The surface covered by this binder, on a DUF4136 domain-containing protein from Planctomycetota, consisted mainly of loops and a stretch of helix, with nonpolar side chains set among polar ones. The binder was a three-helix protein of 71 residues. All structures and outcomes described here were predicted by computation, and none was measured.

Target sequence: MKLWTSIILSTLTLPFFIGCGSSVKKMTVSDTTLENKHPYSVKVEVTGWEKIGKLQTSGLSNERYAQTLTNSIKNTGLFKDVIDNGSDYKLKVTVLEHILPAHVGDFDLQLKTNWQLTDTTGKVIWTDTIASVYTSKLIDELTTFDRLQKANENLTKINIGDGLKNLSQLKL

Starting binder: SAIEEMSREFERDLANFKRQLIANGVSEGNAQFLVDAGREQFNKQSTLETKRQAYDENIEKLRAFLEAARQ

Predicted complex (target, then binder):
């Protein structure tokens, strides 16, 4: 009886693992048209989430954004590969702003990121600032917390998608 | 009434959570939004039992936000 109830509780309560994996998959860009694809390897770095004073409401963090961006680069083929060492280029994304709504009804969320592409000599060869907005409509079936999580997931996907499209305009 | 007393207790808890969020680096506006989100769900409920359930759910969610802010 004691072992049986302990097993049930431990197998049924994995919210952190399930929630984390689902958010990355939901935010990953897969179906976008790119102007150019870059036959080079890239290293991905993300910073700035720690300075926003923002809670992890949808699993957003430097690590989660970096994982989602890496998956999106691989799925779209924007770069040949994403590697940690010996890459041809480095892509650094810095979170500048993440603004929660002022009101609980219909609301907008905002995300602003700066993207920098650097060559092997450390020279910044491309930079862009990606400002994204997502609008959440009030739905009686969802709590505001649920709507916030979904809005953050959609907003992140939009932000990454726009960054990939802009980077694909660059001719390497 | 029981609902009025629960509502006063809930408002005290919301105020405490807002202060703790701000003390842990959450902006005033973000802390207010999170508290307002919890209040909205509580105010939608019409019975003592459903308000009690919303109370407990909102406190659990606010504790999770506070724990994340402390990291």

Each design was built on the template, meaning the best binder so far, initially the starting sequence.

The first design carried L34I+E40F+N58H. Binder Glu40 had rested against target Val104 and hydrogen-bonded to Thr144, while Leu34 and Asn58 only grazed the target. Predicted affinity decreased. No reliable binding pose emerged, so the cause remained unclear.

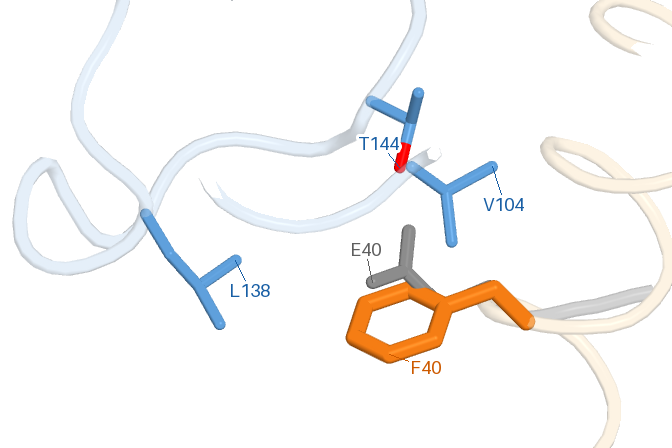
E40F near target Val104, Leu138 and Thr144, with the old side chain gray, the new one orange and target residues blue. Dashes in these pictures mark polar contacts in a single prediction; some don't hold up in repeat predictions, and the text doesn't count them.

In F33L+Q41M+L62Q, the replaced Phe33 of helix 2 had nestled among target Pro101, His103, Val104, Phe107, Thr144 and Leu148. Gln41 had touched target Thr143, and Leu62 had brushed Phe145. Predicted affinity decreased sharply. The binder could not be placed with confidence, though losing so broad an aromatic contact was a plausible cause.

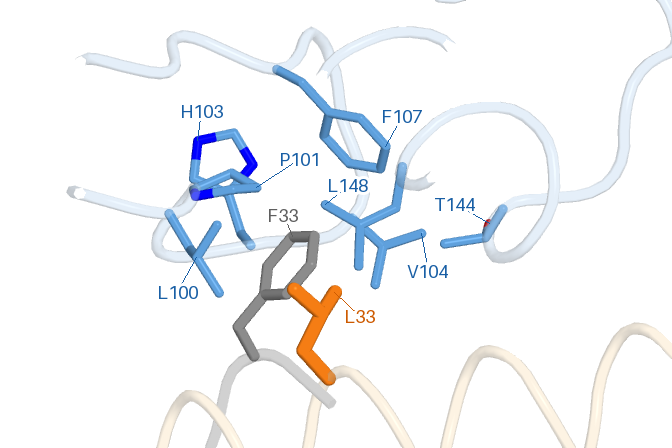
F33L among target Pro101, His103, Val104 and Phe107.

E40D+L62F shortened the acid bonded to target Thr144 and enlarged the leucine beside target Phe145. Predicted affinity was essentially unchanged, and the template stayed. Asp40 still touched Val104 but lost the hydrogen bond, while Phe62 settled against Phe145. Either both changes mattered little or they cancelled.

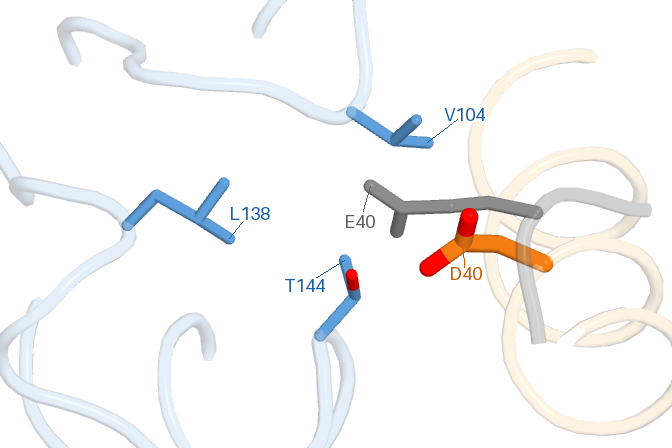
E40D beside target Val104, Leu138 and Thr144.

Next came N30E+Q41F+N58S, at positions that had touched target Leu100, Thr143 and, faintly, Phe145, respectively. A large increase in predicted affinity made this the template. Glu30 reached target Leu55 as well as Leu100, and binder Leu34 also closed against Leu55. Phe41 lay on Thr143, and Ser58 remained marginal. Better burial of nonpolar surface probably helped, although no single substitution could be credited.

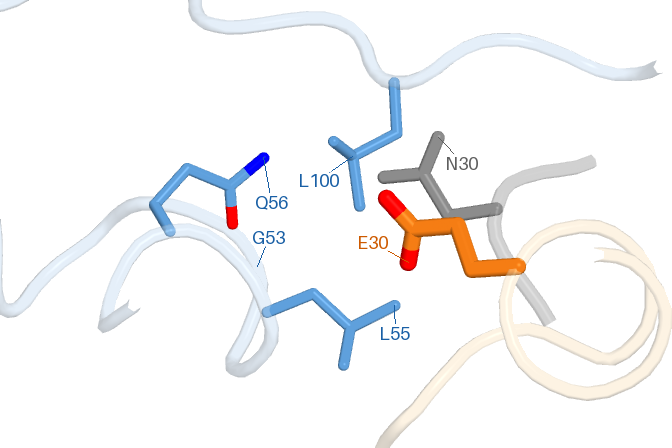
N30E near target Leu55, Gln56 and Leu100.

N24S+A37S+E60Q changed Asn24, which had skimmed target Lys54, Ala37, which sat against target Thr144 and Phe145, and Glu60, which had no stable partner. The result was a steep decrease in predicted affinity. Ser24 hydrogen-bonded to Lys54 through backbone and Ser37 kept the alanine's contacts, but binder Val26 left target Leu55. Burying an unpaired hydroxyl at position 37 may have been costly.

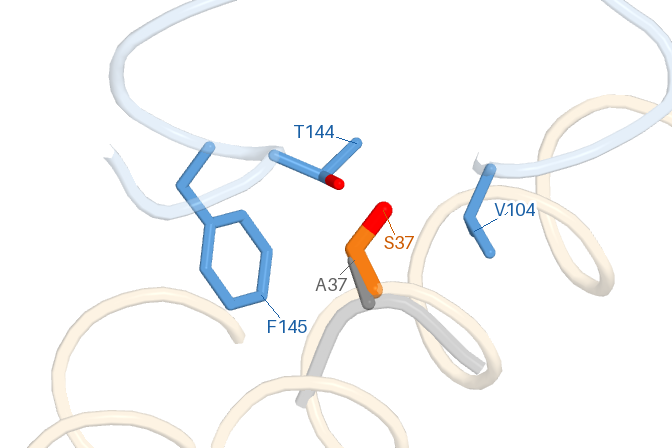
A37S against target Val104, Thr144 and Phe145.

F33I+A37L replaced both the ring lying along the target's Pro101 loop and the alanine facing Thr144 and Phe145. Predicted affinity decreased greatly. Ile33 retained only Pro101, Leu37 extended to target Val104 and Leu148, and the binder moved, its Glu30 trading target Leu55 for Thr57. Bulk added one helical turn away apparently could not stand in for the ring.

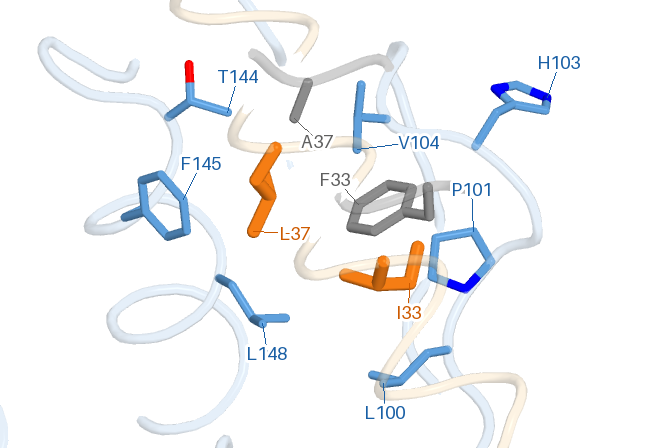
F33I+A37L with target Pro101, Val104, Phe145 and Leu148.

In E30F+F65H, Glu30 had lain against target Leu55 and Leu100, and Phe65 of helix 3 against target Leu55, Phe145 and Leu148. Predicted affinity increased substantially, and this design became the template. Phe30 covered Leu100, Pro101 and Leu148, whereas His65 merely brushed Leu148. Binder Asp36 and Ser58 now met target Val104 and Phe145, respectively, and Lys44 hydrogen-bonded to the backbone of target Asp140, though binder Leu34 and Leu62 lost contacts. A ring likely suited this nonpolar patch better than a carboxylate, which is costly to strip of water, but the two substitutions were not tested apart.

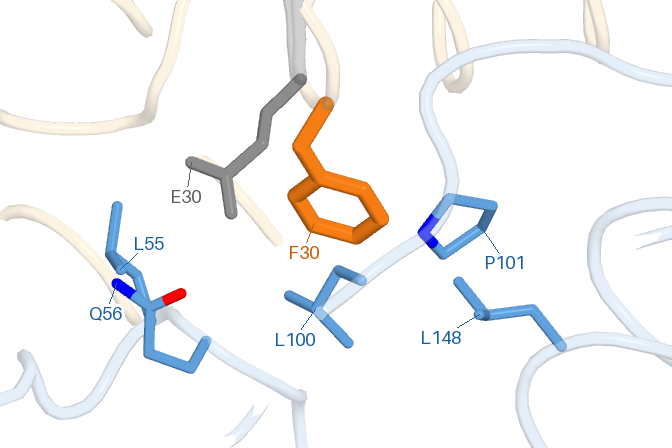
E30F beside target Leu55, Leu100, Pro101 and Leu148.

V26M+F33W+R52E altered the loop valine on target Leu55, the ring between target Pro101 and Thr144, and an arginine without lasting contact. Predicted affinity showed a large decrease. Trp33 kept most neighbours and hydrogen-bonded to the His103 backbone, while Met26 met target Thr57. However, binder Phe30 lost Pro101, and Asp36 and Lys44 lost their partners. Target Asp146 gained a salt bridge to binder Lys61 but also faced the like-charged Glu57. The larger ring may have disturbed the surrounding fit.

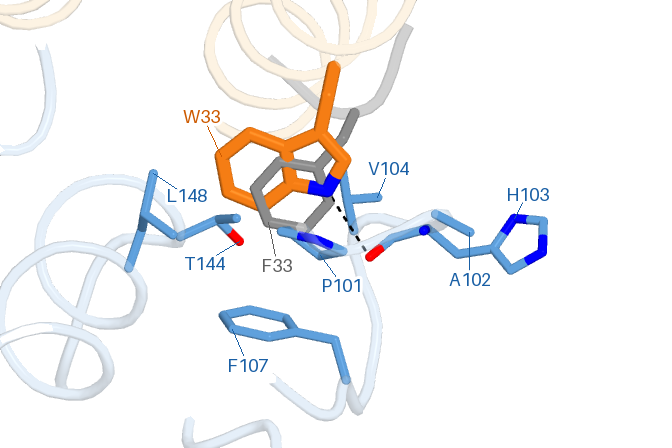
F33W among target Pro101, His103, Phe107 and Thr144.

F30Q+D56N exchanged the ring covering target Leu100, Pro101 and Leu148, along with an aspartate that made no steady contact. Predicted affinity decreased markedly. Gln30 reached only Leu100, and binder Lys44 and Ser58 disengaged, pointing to reduced nonpolar coverage at position 30 as the likelier cause.

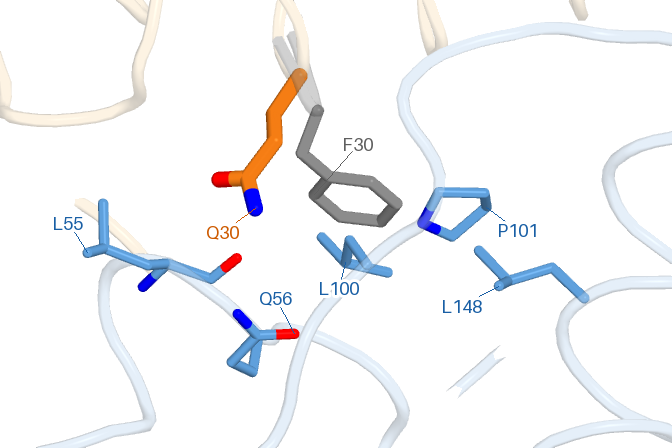
F30Q near target Leu100, Pro101 and Leu148.

Of the residues replaced in E9S+K61Q+A64S, only Lys61 had consistently touched the target, at Phe145. Predicted affinity held about level, and the template was kept. Gln61 made the same contact, suggesting that this position did not need a positive charge.

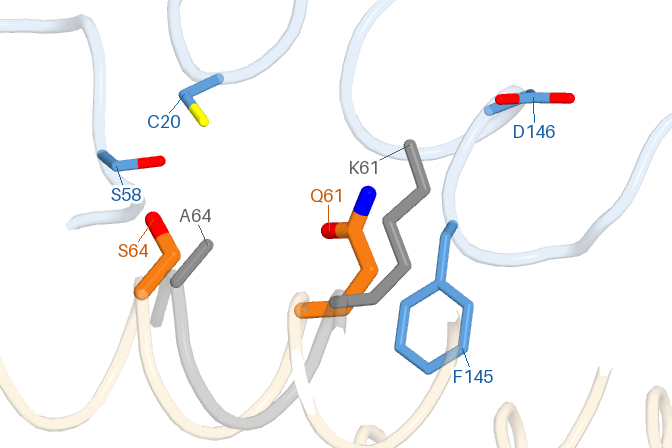
K61Q+A64S with target Phe145 and Asp146.

F33L+F41Y changed two rings on helix 2, Phe33 between the target's Pro101 loop and helix, and Phe41 on target Thr143. There was a large decrease in predicted affinity. Tyr41 preserved its contact, whereas Leu33 held the loop but lost Phe107, Thr144 and Leu148. Leucine seemed too small to span the site.

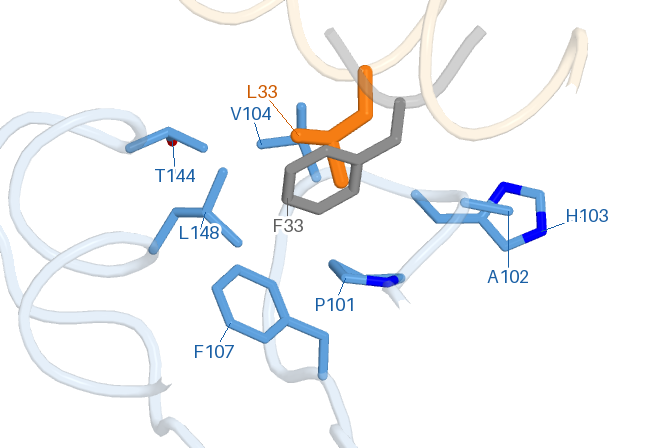
F33L with target Val104, Phe107, Thr144 and Leu148.

K44Y+K61Y replaced the lysines that had bonded to the target's Asp140 backbone and leaned on its Phe145. Predicted affinity decreased. In a shifted pose, Tyr44 met target Leu3, and Tyr61 kept Phe145 while hydrogen-bonding to Asp146. These contacts apparently did not repay the displacement and the lost backbone bond.

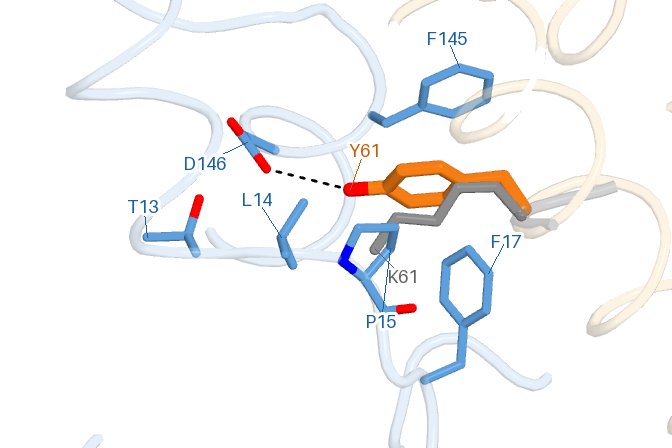
K61Y near target Phe145 and Asp146, with the old binder laid onto the new pose.

In E60Y+A69Y, both on helix 3, Glu60 had lacked a stable partner and Ala69 had grazed target Lys54 and Leu55. Predicted affinity hardly moved, leaving the template in place. Tyr60 stayed unengaged, and Tyr69 pressed against Lys54 and Leu55, but binder Val26 lost Leu55, so one contact may simply have replaced another.

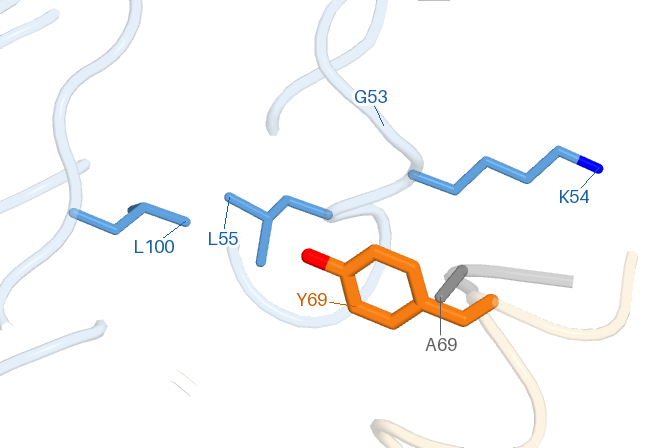
A69Y beside target Lys54 and Leu55.

F30Q+F33V swapped out the two rings that shared target Pro101 and Leu148. Predicted affinity decreased steeply. The binder shifted, with Gln30 touching only target Leu100, and Val33 only Ala102 and His103. The smaller side chains presumably left much of the patch uncovered.

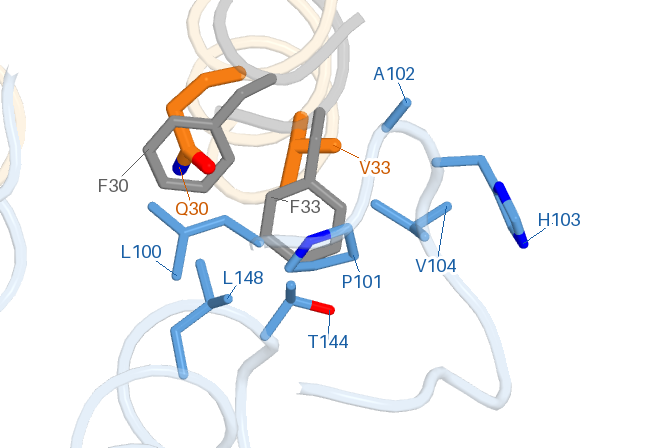
F30Q+F33V along target Leu100, Pro101, Ala102 and His103.

F30I+F33L+E60R put aliphatic residues in place of the same rings and reversed the charge of the unengaged Glu60. The decrease in predicted affinity was again large. Ile30 kept only target Leu100 and Leu33 only Pro101, in an altered pose where binder Lys61 formed a salt bridge with target Asp146. Hydrophobicity alone seemed insufficient without the breadth of a ring.

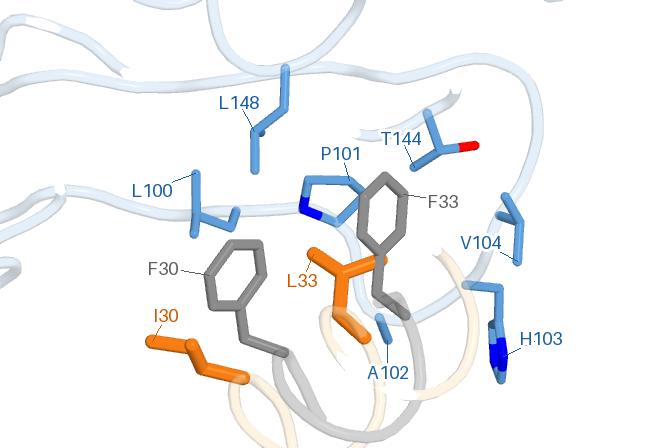
F30I+F33L near target Leu100, Pro101 and Leu148.

E60H+Q71D changed Glu60 again, together with the terminal Gln71, which had rested on target Lys54 and made a backbone hydrogen bond to it. Predicted affinity remained similar, and the substitutions were not kept. His60 found no partner, Asp71 formed a salt bridge with Lys54, and binder Val26 lost target Leu55. An ion pair at the rim probably gained little because water competes for both charges.

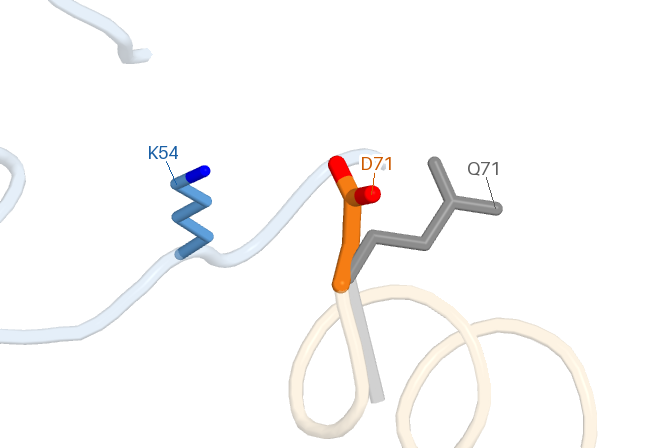
Q71D beside target Lys54.

The best design overall was the template produced by E30F+F65H. It differed from the start by N30F+Q41F+N58S+F65H, with much higher predicted affinity and a confidently modelled interface.

Final binder: SAIEEMSREFERDLANFKRQLIANGVSEGFAQFLVDAGREFFNKQSTLETKRQAYDESIEKLRAHLEAARQ

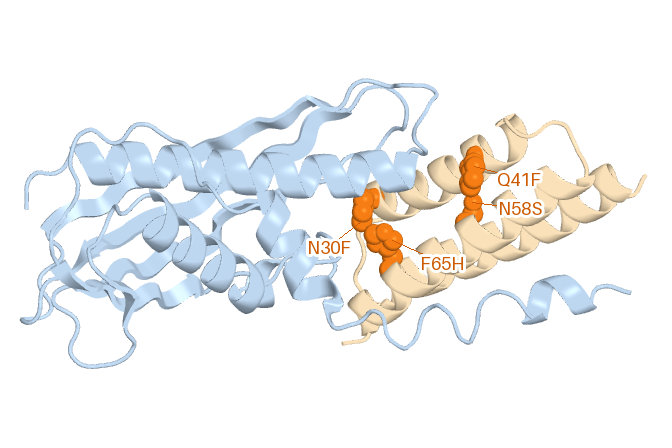
The final complex, with the target pale blue, the binder pale orange and side chains that differ from the start as orange spheres.

The predictions favored an interface carried by binder helix 2, with phenylalanines at positions 30 and 33 covering the target from Leu100 to Val104 and across to Leu148. Every design that replaced either ring, whether with something smaller, more polar or larger, had much lower predicted affinity, although other substitutions always came along. The favored binder also kept a small nonpolar Ala37 against target Thr144 and Phe145, Phe41 on Thr143, and Lys44 within reach of the Asp140 backbone.

Helix 3 was more permissive: lysine or glutamine served at position 61 against target Phe145, and new contacts at binder positions 69 and 71 brought no net predicted gain. The models argued against a hydroxyl or extra bulk at position 37, and against giving up close aromatic fit for an additional hydrogen bond or salt bridge.